# Reading the interface between a minibinder and a PepSY-like domain

A tryptophan lies on the strands of this binding site, with tyrosines and an arginine nearby and loops around the rim. It belongs to the target, a beta-lactamase-inhibitor-like PepSY-like domain-containing protein from Pedobacter.

Target sequence: MKYALTFLLCLFGLFSCAQHFKLNQLESLIGQPVSSVTDSLVQHRWEVRPELSGKQGHQLYKTFSFGNHASEQGKALSWFRIQADNEITNQLYYQVSGAEAYQLILEEIKQTGAEKKDIQEIEAQQISTYYISTDYIFQTIVGNDSYTIMVMPNQ

The 85-residue minibinder meets it with two helices and starts as: EEEEEEEELEEFKREMRQFFRWMRNILQNPKQQLKALEESGDDDDEGRKRARRILESQIENLKNSMDIVERRAYKYLKKRLRRRQ

Here is the predicted structure of the unmutated complex.
Amino acid sequence: MKYALTFLLCLFGLFSCAQHFKLNQLESLIGQPVSSVTDSLVQHRWEVRPELSGKQGHQLYKTFSFGNHASEQGKALSWFRIQADNEITNQLYYQVSGAEAYQLILEEIKQTGAEKKDIQEIEAQQISTYYISTDYIFQTIVGNDSYTIMVMPNQ
Amino acid sequence: EEEEEEEELEEFKREMRQFFRWMRNILQNPKQQLKALEESGDDDDEGRKRARRILESQIENLKNSMDIVERRAYKYLKKRLRRRQ
């Protein structure tokens, strides 16, 4: 009994990870079945949003939200979106919940040795950059109070 | 009770507006980058040809998903309005 409770608490602690994803966690979702990705996100306290999800033919789009804004009702703290082809996840968009968390992921992207491509200011308030590594393509999208990371396989 | 239902509906609408604003911003980035690539005239590089393919695929996927999601969000909104009758 004691060892079963201790083991359960250890497992529970593993699933109570940080509120933001690290780069390798995002990469691990690529190539996974949508059901596996959904289970992982729900275990990290993301909520499935079926009203903002859909399927057309072999393509599936699934949307998740995280948290509630304490000072602004009806506003999620963050959004996550995946795309799958034939039920296999091949693209994700992760809205990062702050500049500090974004800088951590950006440094992780740079540490992969990814080649930086196509720096362009798209609007006065938004900058997007692509980073191409051996196995993944990353995109960073920085705007007013918004940070987004896209990950897809480099095929 | 009636006030709570109205507030829940307004919160849903705000979340939808927040989400679609985020999606629109994501879609505008690859559109503008594709324009910049086409204007540069440096198309023979294999890396730039691949960047074009990535941008075009990203634009198509986002547009398709936006169309689908908008229709589904509208259906959910209508469903919530009917339950209040």
């Amino acid at each position: 009994m004691k060892y079963a409770l201790t083991f359960l608490l250890c497992l529970f602690g593993l699933f109570s990870c940080a509120q933001h994803f690290k780069l390798n966690q995002l990469e691990s979702l690529i190539g996974q079945p949508v059901s596996s990705v959904t289970d992982s996100l729900v275990q990290h306290r993301w909520e499935v949003r079926p009203e903002l999800s859909g399927k057309q033919g072999h393509q599936l789009y699934k949307t998740f939200s995280f948290g509630n804004h304490a000072s602004e009702q009806g506003k999620a703290l963050s959004w996550f979106r995946i795309q799958a082809d034939n039920e296999i996840t091949n693209q994700l968009y992760y809205q990062v919940s702050g500049a500090e968390a974004y800088q951590l992921i950006l440094e992780e992207i740079k540490q992969t040795g990814a080649e930086k491509k196509d720096i362009q200011e798209i609007e006065a308030q938004q900058i997007s950059t692509y980073y191409i590594s051996t196995d993944y393509i990353f995109q960073t999208i920085v705007g007013n109070d918004s940070y987004t990371i896209m990950v897809m396989p480099n095929q | 009770e009636e006030e709570e239902e109205e507030e829940e509906l307004e919160e849903f609408k705000r979340e939808m507006r927040q989400f679609f604003r985020w999606m629109r911003n994501i879609l505008q980035n690859p559109k503008q980058q594709l324009k910049a690539l086409e204007e540069s005239g440096d198309d023979d590089d294999e890396g730039r040809k691949r960047a074009r393919r990535i941008l075009e695929s990203q634009i198509e996927n986002l547009k398709n998903s936006m169309d689908i999601v908008e229709r589904r969000a509208y259906k959910y909104l209508k469903k919530r309005l009917r339950r209040r009758q």

All structures and binding effects here are computed, not measured. Each variant is compared with the parent sequence, the best design so far, which changes only where stated. Substituted residues belong to the binder, and the partners they contact belong to the target.

## Helix 1 and the far end of helix 2

Q: In which direction does E15N shift affinity?

A: Downward; predicted affinity drops. Binder Glu15 forms a salt bridge with target Arg49, which neutral asparagine cannot replace. That explanation is an inference, since the variant cannot be placed reliably.

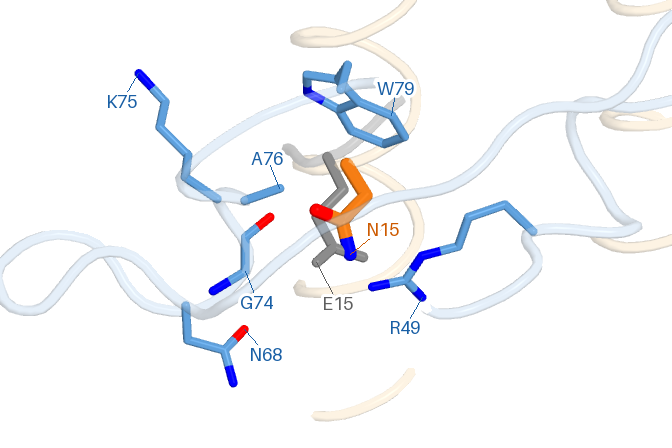
E15N near target Arg49, Gly74 and Trp79, with the old side chain gray, the new one orange and target residues blue. Dashes in these pictures mark polar contacts in a single prediction; the text counts only contacts that most of the models share.

Q: Does I26Y weaken or strengthen the binder's grip?

A: It greatly weakens the predicted grip. Binder Ile26 rests against target Tyr93 and Ile141. Tyrosine may be too bulky there, though no dependable structure emerges to show it.

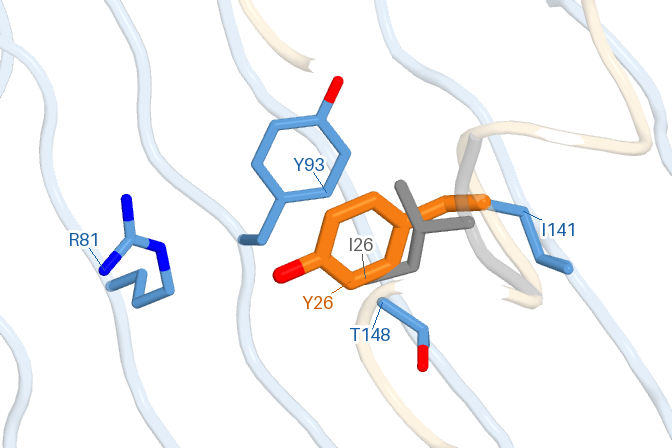
I26Y beside target Tyr93 and Ile141.

Q: Does R72Q make the binder stick better?

A: Yes, predicted binding improves greatly. Arginine hydrogen-bonds to the target's Ser53 backbone and touches Gly54, whereas glutamine lies against Glu51. On helix 1, binder Glu15 gains a hydrogen bond to target His69, and binder Gln18 to the Leu77 backbone. The shorter side chain may let the binder settle differently. This variant becomes the parent sequence.

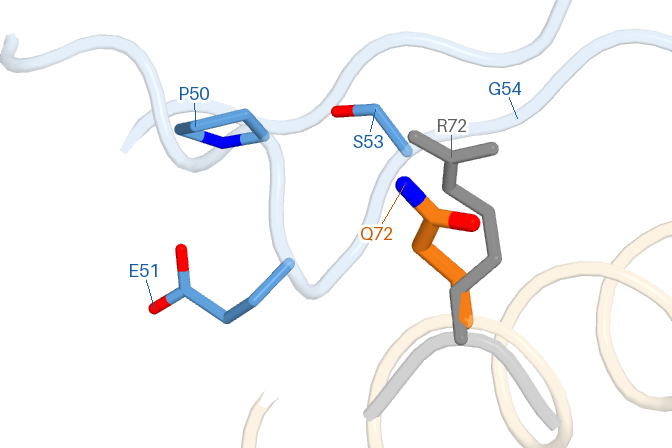
R72Q among target Glu51, Ser53 and Gly54.

Q: Is E11R/A73T an improvement?

A: No, a predicted regression. Position 11 leaves target His69 and Ala70 for Gly74, while Thr73, like alanine, bonds to the Glu51 backbone. Binder Glu15 also loses His69. Disturbed loop contacts may matter, but neither substitution is isolated.

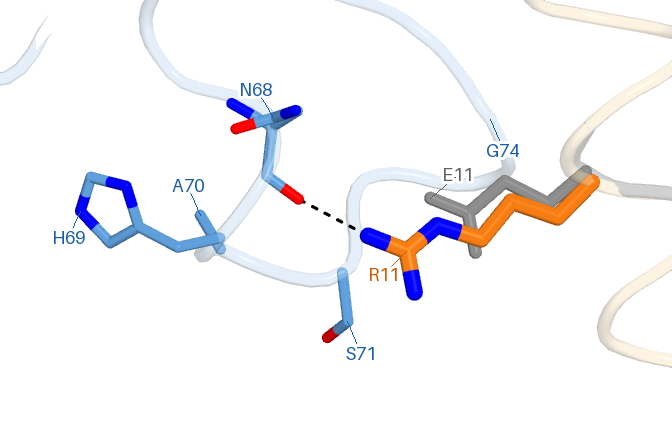
E11R near target His69, Ala70 and Gly74.

## The rim and middle of the sheet

Q: Which way does I68D move affinity?

A: Sharply downward, by prediction. Binder Ile68, on helix 2, covers target Gly54, Gln56 and Tyr61. Aspartate hydrogen-bonds to Tyr61 but leaves Gly54. The new bond probably cannot repay the lost nonpolar packing.

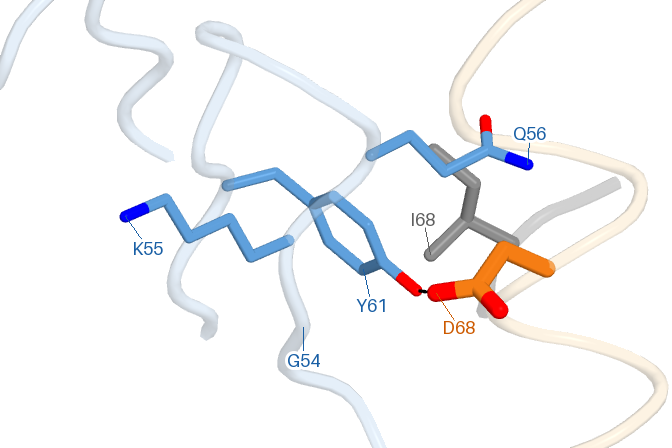
I68D beside target Gly54, Gln56 and Tyr61.

Q: Does E15D/I68L loosen or tighten the grip?

A: It loosens the modelled grip. Asp15 keeps the salt bridge to target Arg49 but trades His69 and Leu77 for nearby residues. Leu68 retains isoleucine's partners and adds Lys55. Either change in shape could be responsible.

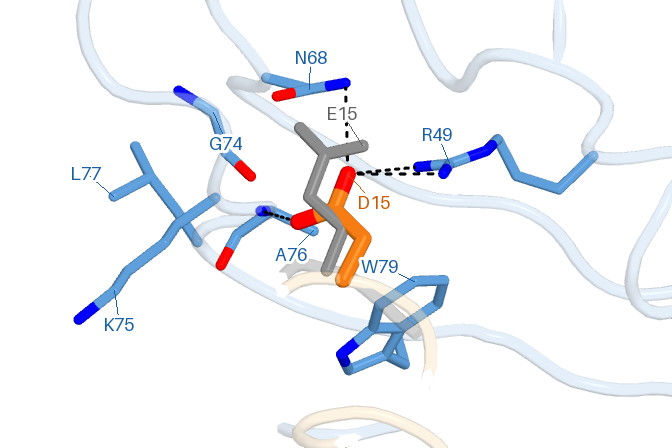
E15D near target Arg49, Ala76 and Trp79.

Q: Does the binder hold on better with F12Y/Q18R?

A: No, computed binding is worse. On helix 1, Tyr12 adds a hydrogen bond to target Glu51, which phenylalanine simply touches. Arg18 gives up glutamine's contacts with Ala76 and Leu77 and only grazes Trp79. This pair alone cannot separate their effects.

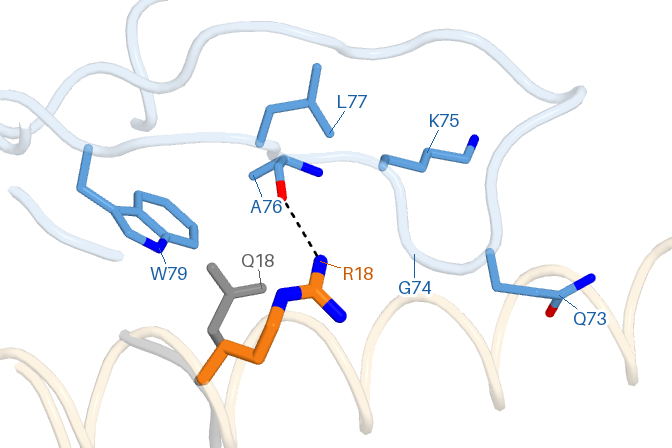
Q18R near target Ala76, Leu77 and Trp79.

Q: Does N61D represent an improvement?

A: No; predicted binding is about the same. Either side chain reaches from helix 2 to target Gln83, suggesting that this spot tolerates a negative charge.

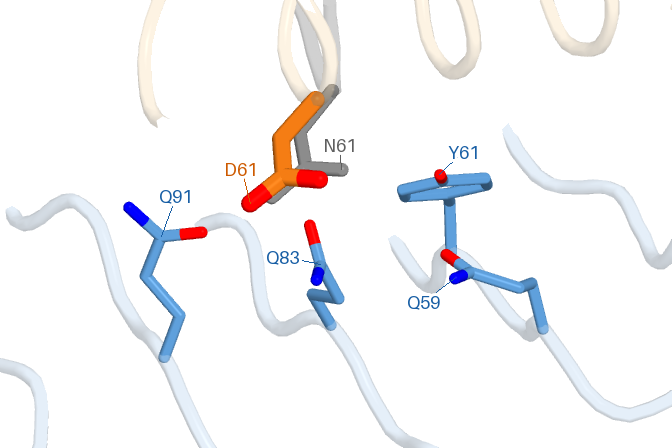
N61D beside target Gln59 and Gln83.

Q: Where does E15F/I68K send affinity?

A: Downward, with a large expected drop. Phe15 touches target Gly74, Ala76 and Trp79 but forfeits the Arg49 salt bridge. Lys68 merely brushes the patch that isoleucine covers. Both losses plausibly contribute.

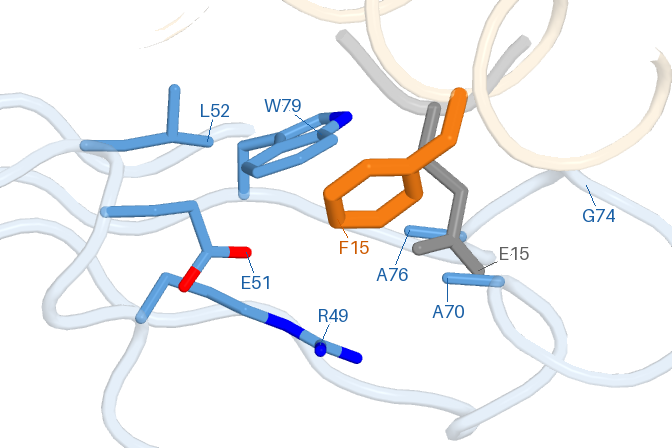
E15F among target Arg49, Gly74 and Trp79.

Q: Is the grip weaker or stronger with Q18M/W22Q?

A: Far weaker, by prediction. In the parent sequence, binder Trp22 nestles among target Trp79, Arg81, Tyr93 and Gln95 and hydrogen-bonds to Thr148, while binder Gln18 bonds to the Leu77 backbone. Losing the large ring is a plausible cause, but the substitutions come together and the variant's placement is uncertain.

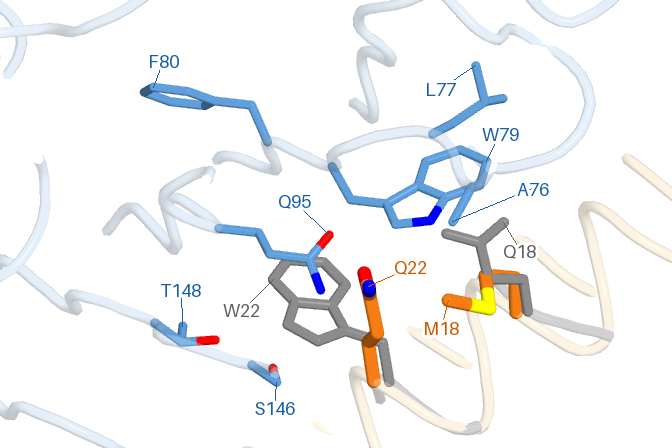
Q18M/W22Q laid onto the parent sequence's pose, near target Leu77, Trp79 and Thr148.

## Along helix 1

Q: Does Q18R alone make the binder stick better?

A: No, predicted binding stays roughly level. Arginine keeps target Ala76 and loses the Leu77 backbone bond, which appears dispensable. The F12Y/Q18R setback therefore points to Tyr12 or to the combination.

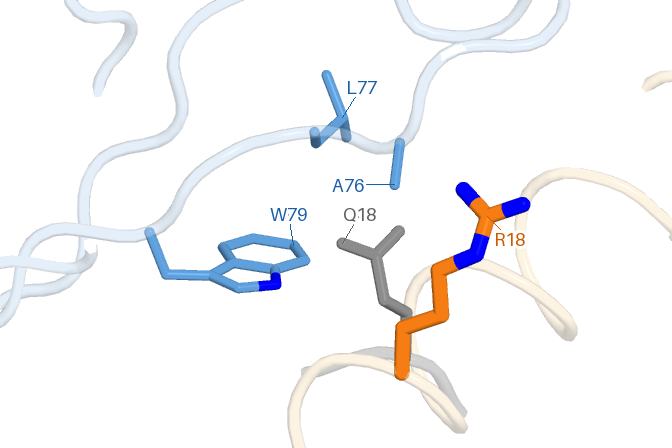
Q18R beside target Ala76, Leu77 and Trp79.

Q: Is F12M an advance on the parent sequence?

A: No; modelled binding is neither better nor worse. Methionine leans on target Glu51 as phenylalanine does, so the ring seems unnecessary.

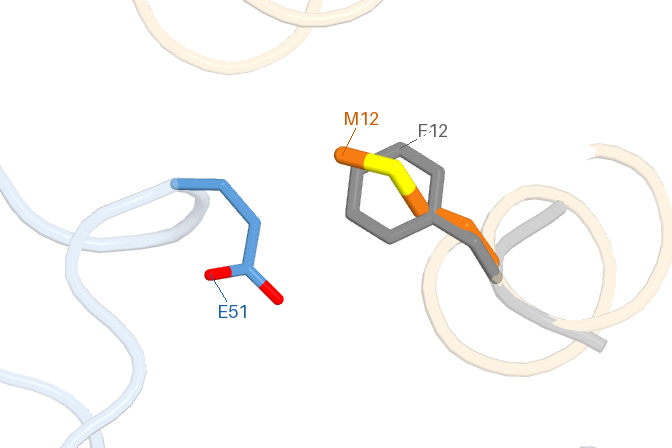
F12M beside target Glu51.

Q: In which direction does I26V shift affinity?

A: Downward; affinity is expected to drop. Valine still touches target Tyr93 and Ile141, while binder Glu15 shifts from target His69 to Gly74. Since both smaller valine and larger tyrosine fare worse, position 26 probably needs a close fit.

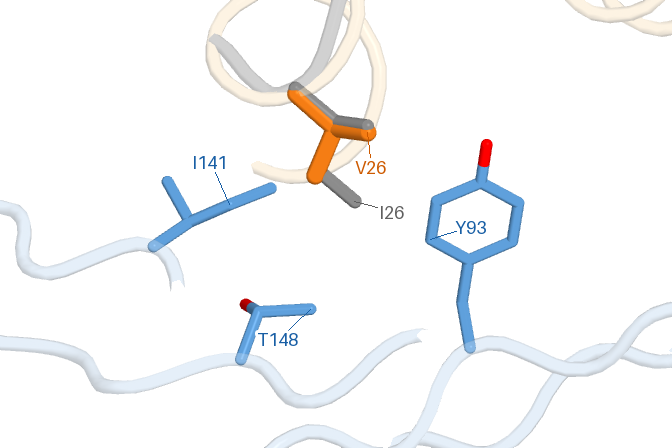
I26V near target Tyr93, Ile141 and Thr148.

Q: Does F20Y/Q33N weaken or strengthen the grip?

A: It weakens the computed grip considerably. Tyr20 loses phenylalanine's contact with target Leu52. The shorter Asn33 keeps Ile119 but loses Ile122 and the hydrogen bond to the Ser128 backbone. Either substitution could carry the cost.

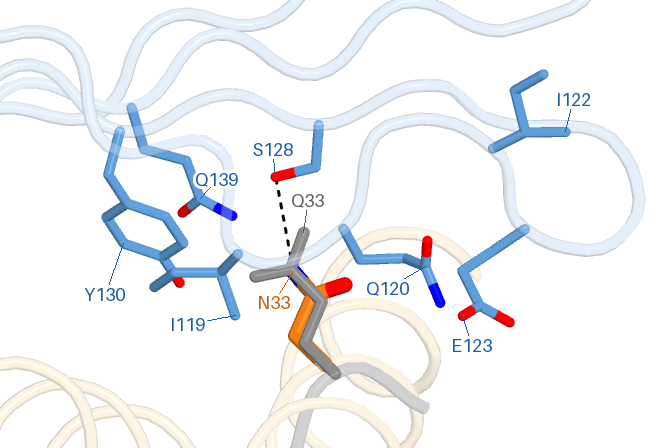
Q33N among target Ile119, Ile122 and Ser128.

## Along helix 2

Q: Does I68N help the binder stick?

A: No, predicted binding is much worse. Asparagine hydrogen-bonds to target Gln56 but abandons isoleucine's packing against Gly54 and Tyr61. Because it is neutral, the problem it shares with aspartate is probably lost hydrophobic contact more than charge.

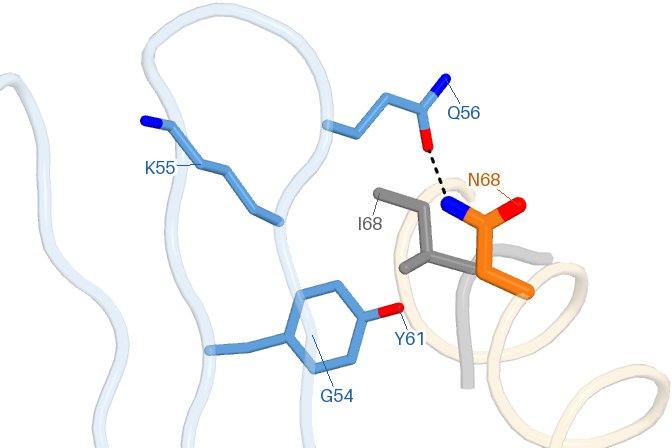
I68N beside target Gly54, Gln56 and Tyr61.

Q: Is R50M an improvement?

A: No; computed binding is essentially unchanged. Methionine meets target Ile132 as arginine does, suggesting that this contact needs no charge.

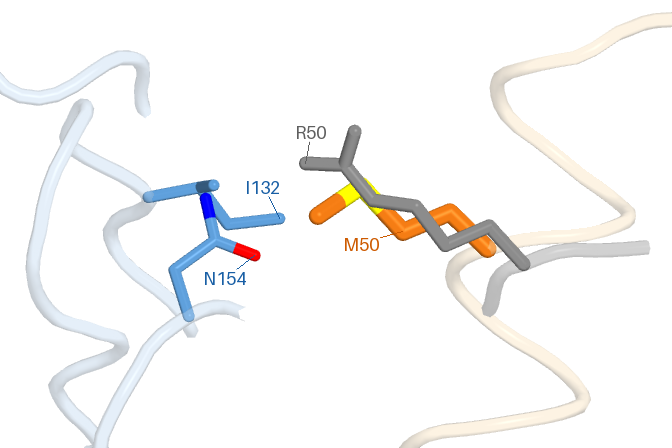
R50M near target Ile132 and Asn154.

Q: Which way does I68H/Y76W shift affinity?

A: Downward, by prediction. His68 gains a hydrogen bond to target Tyr61 but loses Gly54, while Trp76 keeps tyrosine's partners, Pro50 and Glu51. The result fits the other polar substitutions at position 68, although Trp76 may contribute.

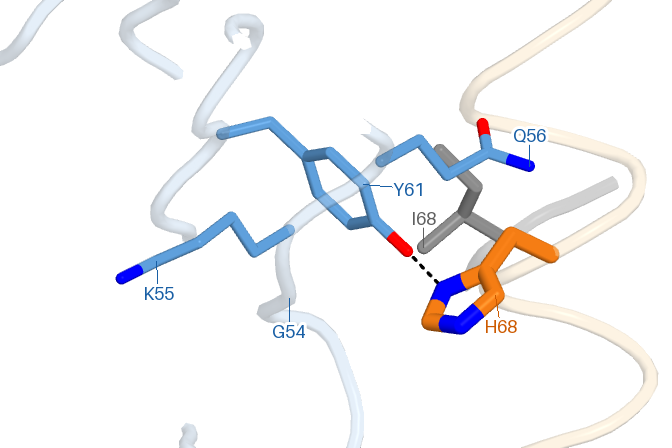
I68H among target Gly54, Gln56 and Tyr61.

## Opposite ends of the interface

Q: Does N29Y/V69T loosen or tighten the grip?

A: It tightens the predicted grip. On helix 1, Tyr29 loses asparagine's hydrogen bond to target Ser128 but still touches it and also reaches Gln126. On helix 2, Thr69 keeps valine's contact with Leu52 and adds a hydrogen bond to Arg81. The broader ring, the added hydroxyl or both may help. This variant becomes the parent sequence.

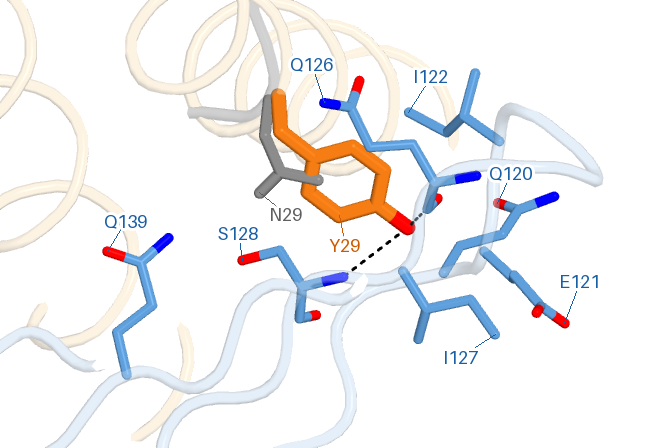
N29Y near target Gln126 and Ser128.

Q: Does F12L make the binder stick better?

A: No, predicted binding stays about where it was. Leucine preserves the contact with target Glu51, again suggesting that several nonpolar side chains serve here.

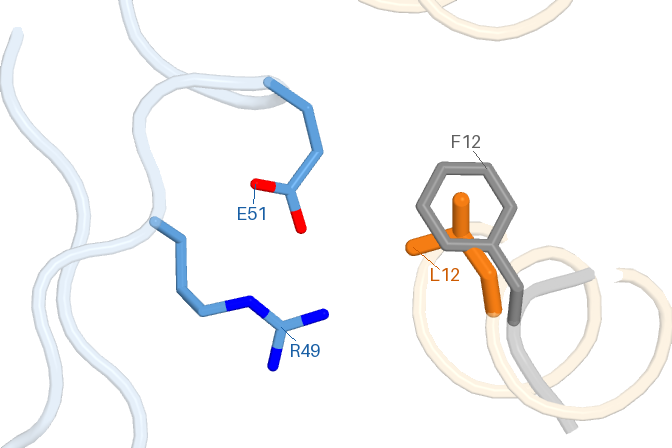
F12L beside target Arg49 and Glu51.

## The whole interface

The best design carries N29Y/V69T/R72Q and is predicted to bind far better than the starting design, with a confidently modelled interface.

Final sequence: EEEEEEEELEEFKREMRQFFRWMRNILQYPKQQLKALEESGDDDDEGRKRARRILESQIENLKNSMDITERQAYKYLKKRLRRRQ

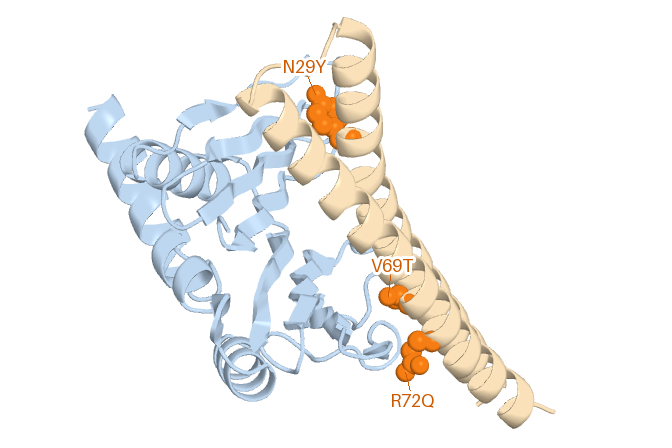
The final complex, with the target pale blue, the binder pale orange and the N29Y/V69T/R72Q side chains as orange spheres.

The predictions favor a nonpolar core, with binder Phe19 and Trp22 against target Trp79, an isoleucine at position 26 against Tyr93 and Ile141, and another at 68 over Gly54 and Tyr61. Around it, they favor glutamate at 15 for target Arg49, glutamine over arginine at 72, and Tyr29 together with Thr69. Binder Gln33, Gln58 and Ser65 supply further modelled hydrogen bonds, though the roles of Phe19, Gln58 and Ser65 rest on structure alone.

Binder position 12 tolerates methionine or leucine, 18 arginine, 50 methionine and 61 aspartate. The predictions disfavor polar side chains at 68, resizing Ile26 and replacing Glu15. On the evidence of paired substitutions only, they also argue for keeping Phe20, Trp22 and Gln33.